Client: An exposed isoleucine marks the hydrophobic patch of my target, the ubiquitin-like protein NEDD8.

The target sequence is: MLIKVKTLTGKEIEIDIEPTDKVERIKERVEEKEGIPPQQQRLIYSGKQMNDEKTAADYKIQGGSVLHLVLALRGGEVLHCPTSLLLTL

My starting nanobody is: QVQLQESGGGLEQPGGSLRLSCATSGVTGTIAQEGWYRQAPGKQRELVATFISEDATFYADFVEGRFTISRDNAKNTVYLQMNGLRPEDTAVYYCHAIILYRSSRTLVQYWGQGTQVTVSS

Here is the predicted structure of the unmutated complex.
């Protein structure tokens, strides 16, 4: 099923997932498109922060669902900004 | 240099309200993300709320509609309105920002010093 991930700037990317896919797998798909490591991603659906160990079905995600991507940096971590974020911020 | 200054914490009764403020100064980059985290004794710091824009705000599940994050752009200040306070909301609350520096192509996060919220049963 196709879902959309809305980035910090409102850009929407499409990814193809299955209801049985874990959130960590969804983050890997996002990395393939945006270059953001899964460890630095926080995915939000219907106002809820998603847990890596749960599945798309656990959150009732359907085709056409929109997820929101926000950044999650640990501690004093500095991230090299991907070119796509530089161009849209 | 970037400084995040929290205020508004204190002691409150269950069901009470507090408004936390975070004034930001010294920003030369672009603010990419702002938010609030909390840390109770013996626990890991956890996300409470994220502000991207008036149309993109997000909350942890435990908030259950009780807290609202907002921003006053003129004052460069982020707020957390906390209603329906519970004893389990007792924690140090930290203001958080992620800033983009285009010249170095880096995202850098910043934390405030924290403000104590105590809800006594």
């Amino acid at each position: 099923m196709l879902i959309k991930v809305k980035t910090l700037t409102g850009k929407e990317i499409e990814i193809d997932i299955e209801p049985t896919d874990k959130v960590e797998r969804i983050k890997e798909r996002v990395e393939e498109k945006e270059g953001i490591p899964p460890q630095q991603q926080r995915l939000i659906y219907s106002g809820k922060q998603m847990n890596d160990e749960k599945t798309a079905a656990d959150y009732k995600i359907q085709g056409g669902s929109v997820l929101h991507l926000v950044l999650a940096l640990r501690g004093g971590e500095v991230l090299h900004c991907p070119t796509s974020l530089l161009l849209t911020l | 240099q970037v400084q995040l200054q929290e205020s508004g914490g204190g002691l409150e009764q269950p069901g009470g309200s507090l408004r936390l403020s975070c004034a930001t100064s010294g920003v030369t980059g672009t603010i990419a993300q702002e938010g609030w985290y909390r840390q109770a004794p013996g626990k890991q710091r956890e996300l409470v709320a994220t502000f991207i824009s008036e149309d993109a705000t997000f909350y942890a599940d435990f908030v259950e509609g009780r807290f609202t994050i907002s921003r006053d752009n003129a004052k460069n200040t982020v707020y957390l309105q906390m209603n329906g306070l519970r004893p389990e909301d007792t924690a140090v609350y930290y203001c958080h920002a992620i800033i983009l520096y285009r010249s170095s192509r880096t995202l850098v996060q910043y934390w405030g010093q924290g403000t104590q919220v105590t809800v006594s049963s």

How does it meet that isoleucine?

Consultant: That is I44, numbering each chain sequentially, with no antibody scheme. The binder's F58, in CDR2, covers the target's I44, H68 and V70, while Q33, in CDR1, hydrogen-bonds to the target backbone at L71. CDR3 runs along the target's V78 to C81, pairing backbone to backbone. None of these binders has been made or tested, so every structure and outcome is a prediction.

Client: Is the A56L variant a stronger or weaker binder than the start?

Consultant: Neither, it is predicted to be about on par. This CDR2 alanine has no steady contact. Leucine reaches the target's H68, but the binder's R105 loses its backbone hydrogen bond to target H80. The start remains the incumbent, the design to beat.

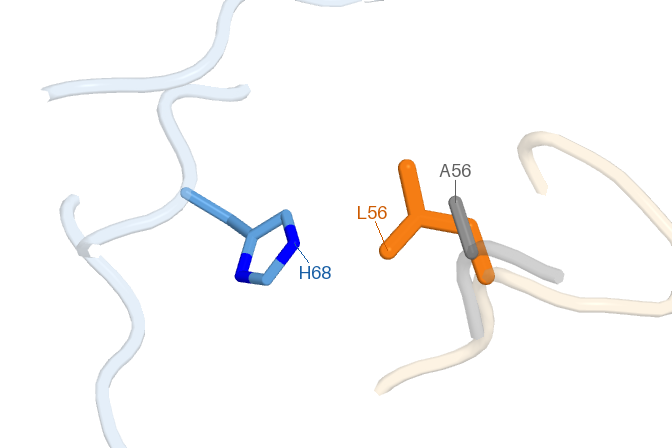
A56L beside target H68, with the old side chain gray, the new one orange and target residues blue. In every panel, a dashed line is a polar contact in that particular model; the description keeps to bonds found in a majority of the models.

Client: True or false: F58S, R102I and T106V together strengthen binding.

Consultant: False; predicted binding gets weaker, and no reliable pose emerges. The changes remove the ring over target I44 and the CDR3 arginine that bonds to the target backbone at L86 and L89, and alter the residue against target V78. Their effects cannot be separated here.

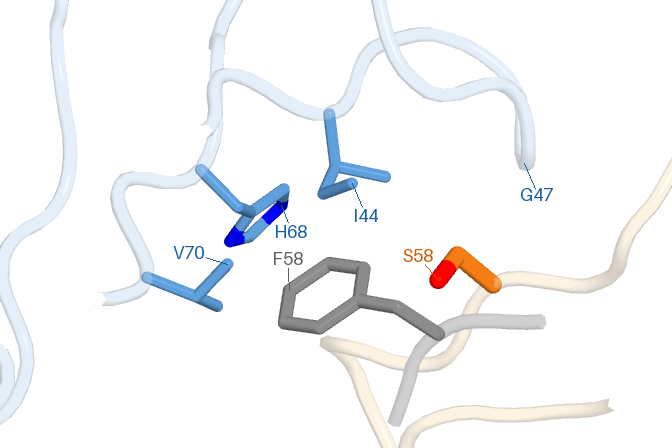
F58S with target I44, G47, H68 and V70.

Client: What would you expect Q33W, L100V and T106M to do to binding?

Consultant: Probably weaken it. In the incumbent, Q33 bonds to target L71, L100 lies against target C81, L86 and L89, and T106 meets target V78. The variant cannot be placed with confidence, and no single change can take the blame.

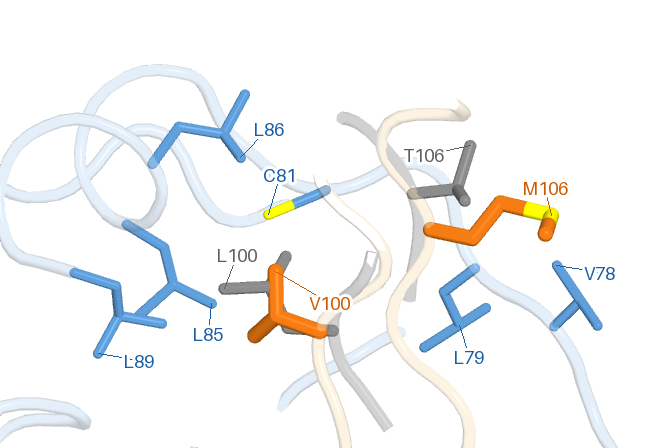
L100V and T106M with target V78, C81, L86 and L89.

Client: Is F58S alone stronger or weaker than the incumbent?

Consultant: Weaker, by prediction, again without a dependable pose. Serine is small and polar, so it presumably cannot replace the broad cover that phenylalanine gives the target's I44, H68 and V70.

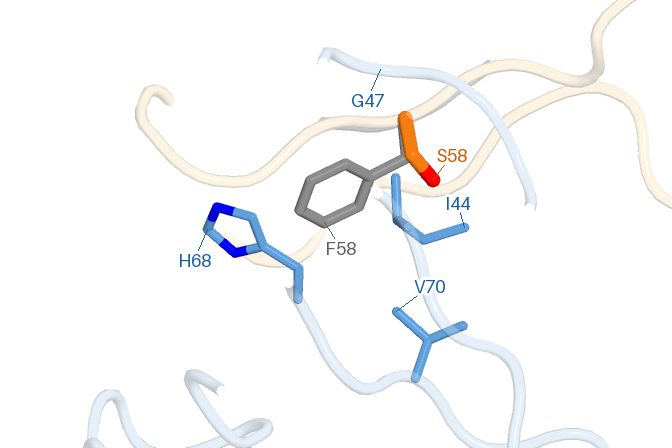
F58S with target I44, G47, H68 and V70.

Client: True or false: I52L, A56L and T106I together strengthen binding.

Consultant: True, predicted binding improves. In CDR2, L52 keeps target L8 but gives up V70, and L56 only grazes the target around K6 and H68. In CDR3, I106 offers target V78 a more hydrophobic partner than threonine. The binder's A32 gains target L89, while its L107 leaves target L71 and its R105 loses the bond to target H80. No change is isolated, and all three pass into the new incumbent.

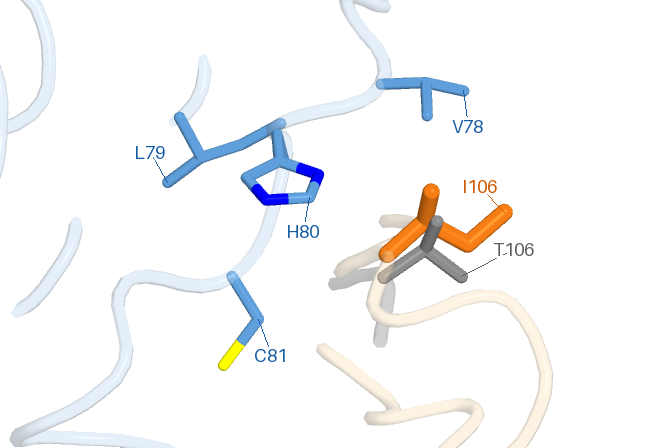
T106I with target V78, L79, H80 and C81.

Client: What would you expect from R105Y?

Consultant: Probably much weaker binding. This CDR3 arginine rests on the target's H80 and L86 and hydrogen-bonds to its T83 and C81 backbone. Tyrosine yields no trustworthy pose, perhaps because a rigid ring cannot reproduce the bonds of a long, flexible side chain.

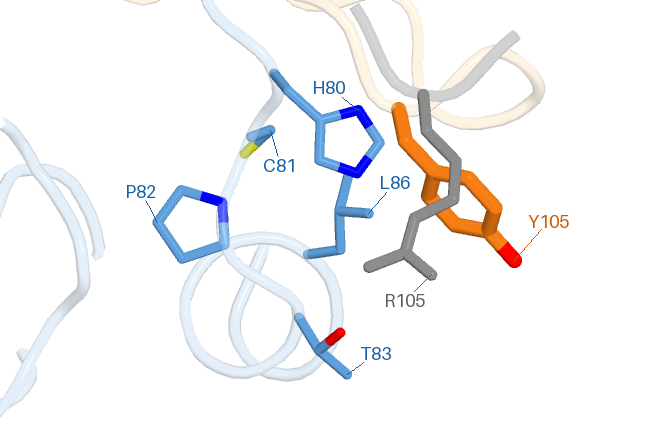
R105Y with target H80, C81, T83 and L86.

Client: Is the F58Y variant stronger or weaker than the incumbent?

Consultant: Stronger, as modelled. The ring still covers the target's I44, H68 and V70, and there is now a hydrogen bond to H68. The hydroxyl seems to add a polar contact without sacrificing hydrophobic ones. Y58 joins the incumbent.

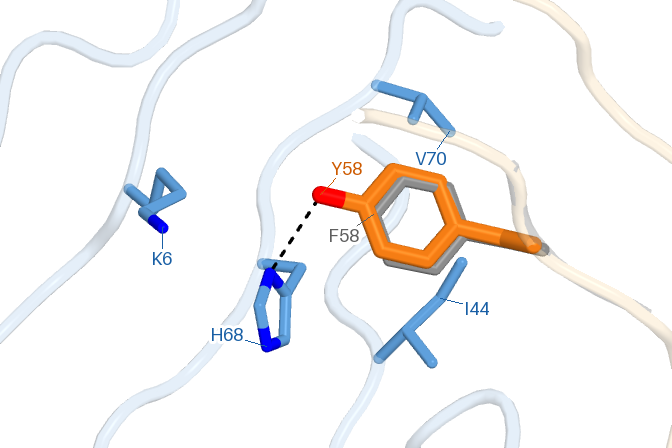
F58Y with target K6, I44, H68 and V70.

Client: True or false: L107V strengthens binding.

Consultant: False; computed binding gets far weaker. In CDR3, L107 pairs its backbone with target L79 and nestles against L79 and C81. With valine the pose is uncertain. It is hydrophobic too, but shorter and branched nearer the backbone, so it may not fill that space.

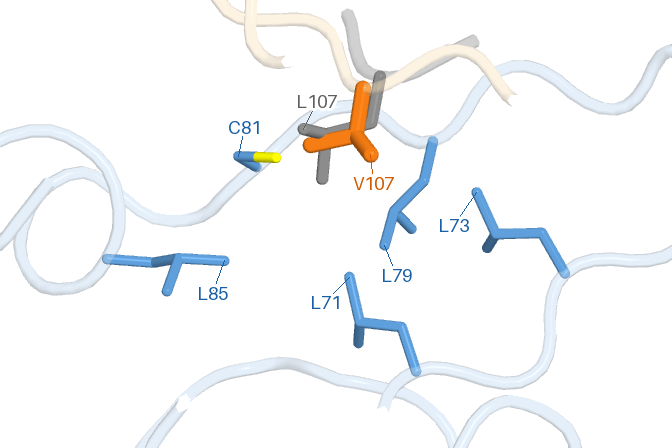
L107V with target L71, L73, L79 and C81.

Client: What should L52F do to binding, if anything?

Consultant: It is expected to weaken it greatly. The binder's L52 sits against target L8, and the phenylalanine variant has no convincing placement. A ring may be too bulky or the wrong shape for this spot.

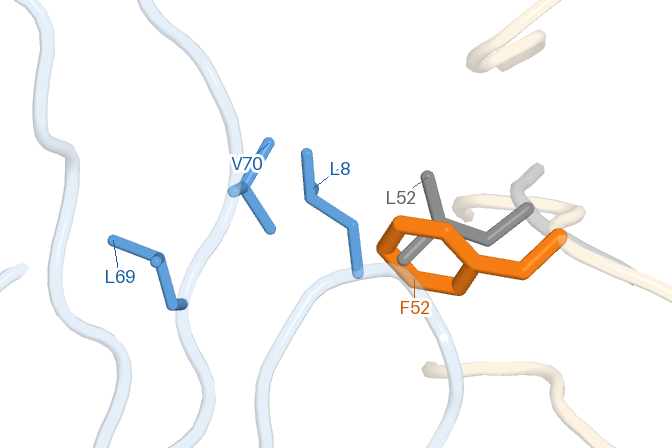
L52F with target L8, L69 and V70.

Client: Is a variant with Y58Q, I98L and R105Q stronger or weaker?

Consultant: Far weaker, the prediction says, with no reliable pose. It removes the ring over target I44, reshapes the CDR3 side chain against target L71 and L73, and shortens the residue bonding to target C81 and T83. Any of these could contribute.

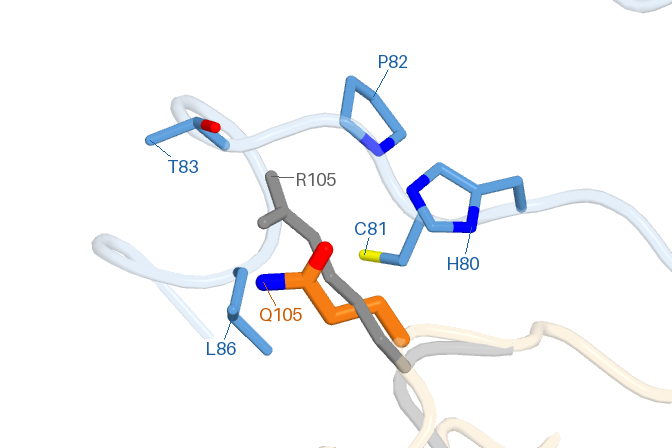
R105Q with target H80, C81, T83 and L86, the variant laid onto the earlier design's pose.

Client: True or false: L100V alone strengthens binding.

Consultant: False; modelled binding gets weaker. Valine keeps target C81 and L89 but trades L86 for L85. Nearby, the binder's R105 loses a hydrogen bond to the target's C81 backbone and its packing against T83. Leucine's extra reach probably suits this hydrophobic cluster better.

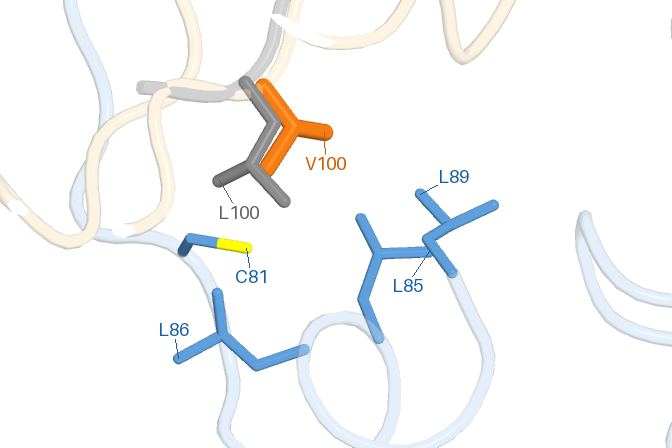
L100V with target C81, L85, L86 and L89.

Client: What do you expect of Y58F, I106V and L107V together?

Consultant: Much weaker predicted binding, with the pose unresolved. The hydroxyl that bonds to target H68 goes, and the side chains against target V78 and L79 shrink. L107V is very damaging alone, so it could suffice to explain this.

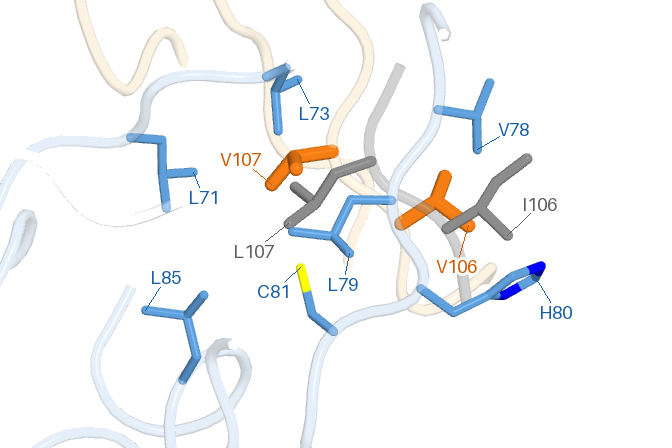
L107V and I106V with target V78, L79, H80 and C81.

Client: Is the T57A variant stronger or weaker than the incumbent?

Consultant: Far stronger, by prediction, so A57 is carried forward. Neither threonine nor alanine makes steady target contact at this CDR2 position, but the pose shifts. The binder's F51 takes over target L8, and its L52 moves onto target I44 and H68. Hydrogen bonds from binder Y37 to target R42 and from binder Y58 to target H68 disappear. Alanine may let CDR2 settle better on the hydrophobic patch, though the contacts do not show how.

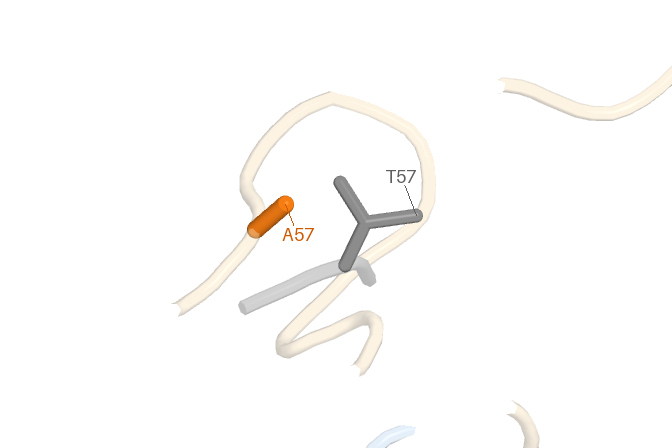
T57A, with no target residue close enough to be drawn.

Client: True or false: S53D strengthens binding.

Consultant: False; predicted binding is essentially unchanged. This CDR2 serine only brushes target L8, whereas aspartate forms a salt bridge with target K6. CDR3 gains some contacts, but binder L56 leaves target H68. Surface salt bridges often barely repay the cost of shedding water, which may apply here. The incumbent keeps S53.

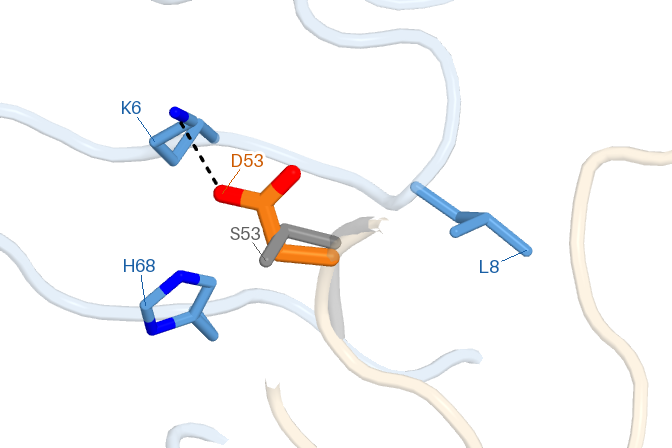
S53D with target K6, L8 and H68.

Client: What would you expect A32K to do to binding?

Consultant: Probably weaken it. At this CDR1 position, both residues merely skim the target's L8 and T9. Although binder R105 gains target L86, binder F51 loses target L8, and binder R102 loses its bond to the target's L87 backbone. A long, charged side chain may disturb the surrounding fit.

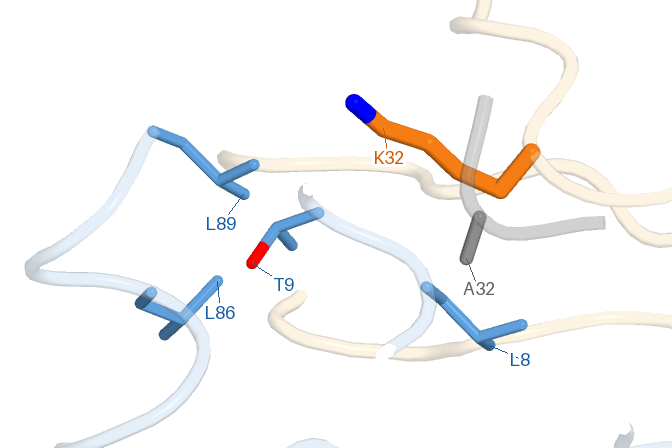
A32K with target L8, T9, L86 and L89.

Client: Is the Y58I variant stronger or weaker?

Consultant: Far weaker, as computed. In the shifted pose, tyrosine spans the target's I44, G47 and Q49, while isoleucine meets I44 and H68. Some contacts appear elsewhere, but the binder's L47, F51 and L52 lose target R42, L8 and I44, respectively. Hydrophobicity alone seems insufficient without a broad, flat ring.

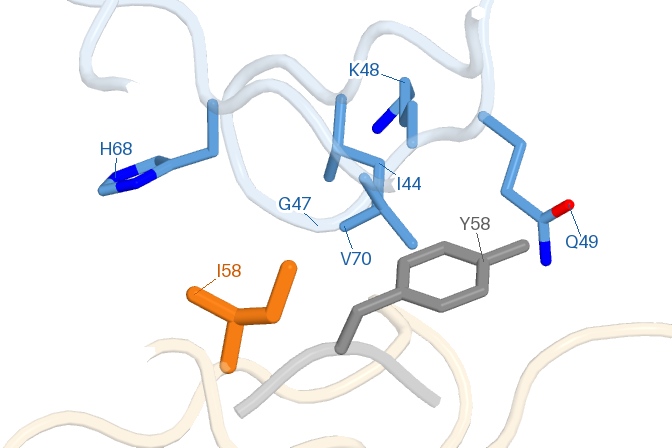
Y58I with target I44, G47, Q49 and H68.

Client: True or false: L52R strengthens binding.

Consultant: False; binding is predicted to get much weaker. Leucine lies on the target's I44 and H68, whereas arginine hardly reaches its L8 and L89. The pose shifts, taking binder F51 off target L8 and binder L56 off target H68. A charge is probably hard to bury on this patch.

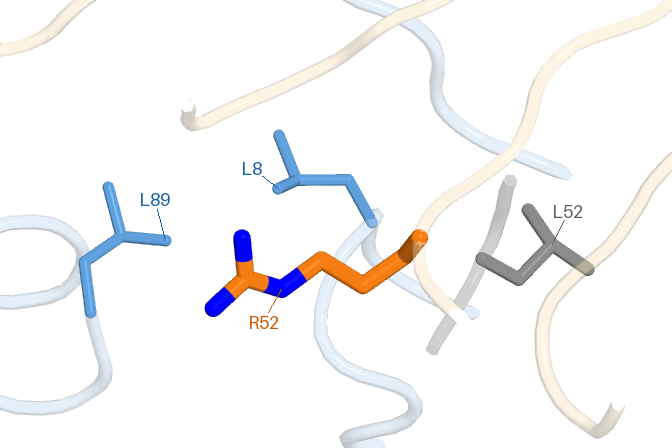
L52R with target L8 and L89, the old binder laid onto the new pose.

Client: What would L52N do?

Consultant: It is expected to weaken binding sharply, and no clear pose emerges. Asparagine is near leucine in size but polar, which suggests that the contact with target I44 and H68 needs hydrophobic character as well as fit.

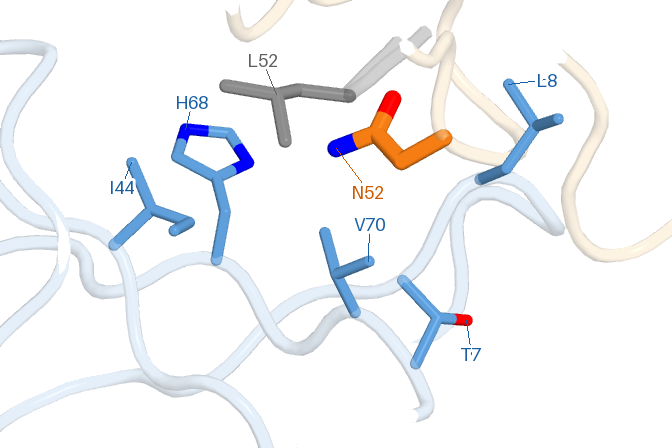
L52N with target L8, I44, H68 and V70, the variant laid onto the earlier design's pose.

Client: Is the Q33F variant stronger or weaker than the incumbent?

Consultant: Far weaker in the prediction, with no credible placement. Glutamine lies against the target's V70 and L71 and hydrogen-bonds to the L71 backbone. Phenylalanine cannot make that bond and may crowd the site, as may the tryptophan in the earlier combined variant.

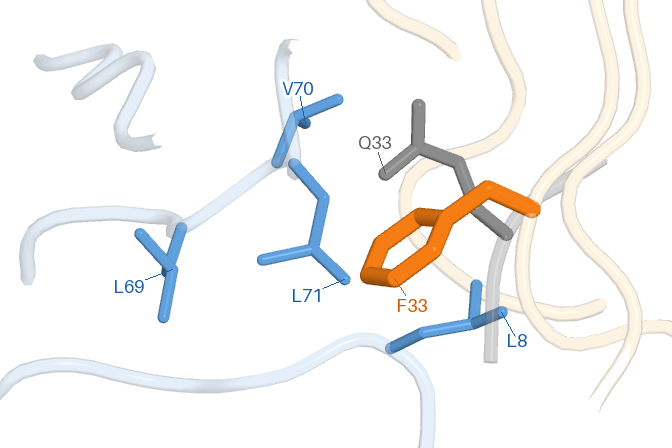
Q33F with target L8, L69, V70 and L71.

Client: Which design comes out best overall?

Consultant: The one carrying I52L, A56L, T57A, F58Y and T106I. It is predicted to bind far more strongly than the start, with a confidently modelled interface.

Its sequence is: QVQLQESGGGLEQPGGSLRLSCATSGVTGTIAQEGWYRQAPGKQRELVATFLSEDLAYYADFVEGRFTISRDNAKNTVYLQMNGLRPEDTAVYYCHAIILYRSSRILVQYWGQGTQVTVSS

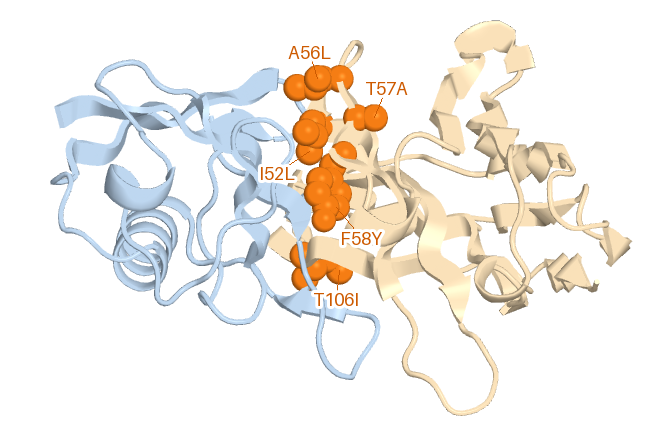
The whole final complex, with the target pale blue, the binder pale orange and side chains that differ from the start as orange spheres.

Client: So what does this target want from a binder?

Consultant: The predictions favor close hydrophobic cover of the target's L8, I44, H68 and V70 by CDR2. That means an aromatic ring at binder position 58, preferably tyrosine, and a medium aliphatic residue such as leucine at 52. Alanine is favored over threonine at 57, apparently for its effect on the pose, and glutamine at 33 supplies a bond to the target's L71 backbone.

In CDR3, they favor backbone pairing along the target's E77 to C81, with leucines at binder positions 100 and 107 and arginine at 105. Isoleucine at 106 and leucine at 56 fit, though neither has a demonstrated benefit alone.

They disfavor losing the binder's ring at 58, putting aromatic, charged or polar residues at 52, shortening 100 or 107 to valine, and placing phenylalanine at 33, tyrosine at 105 or lysine at 32. An added contact, even a salt bridge to target K6, need not improve predicted binding.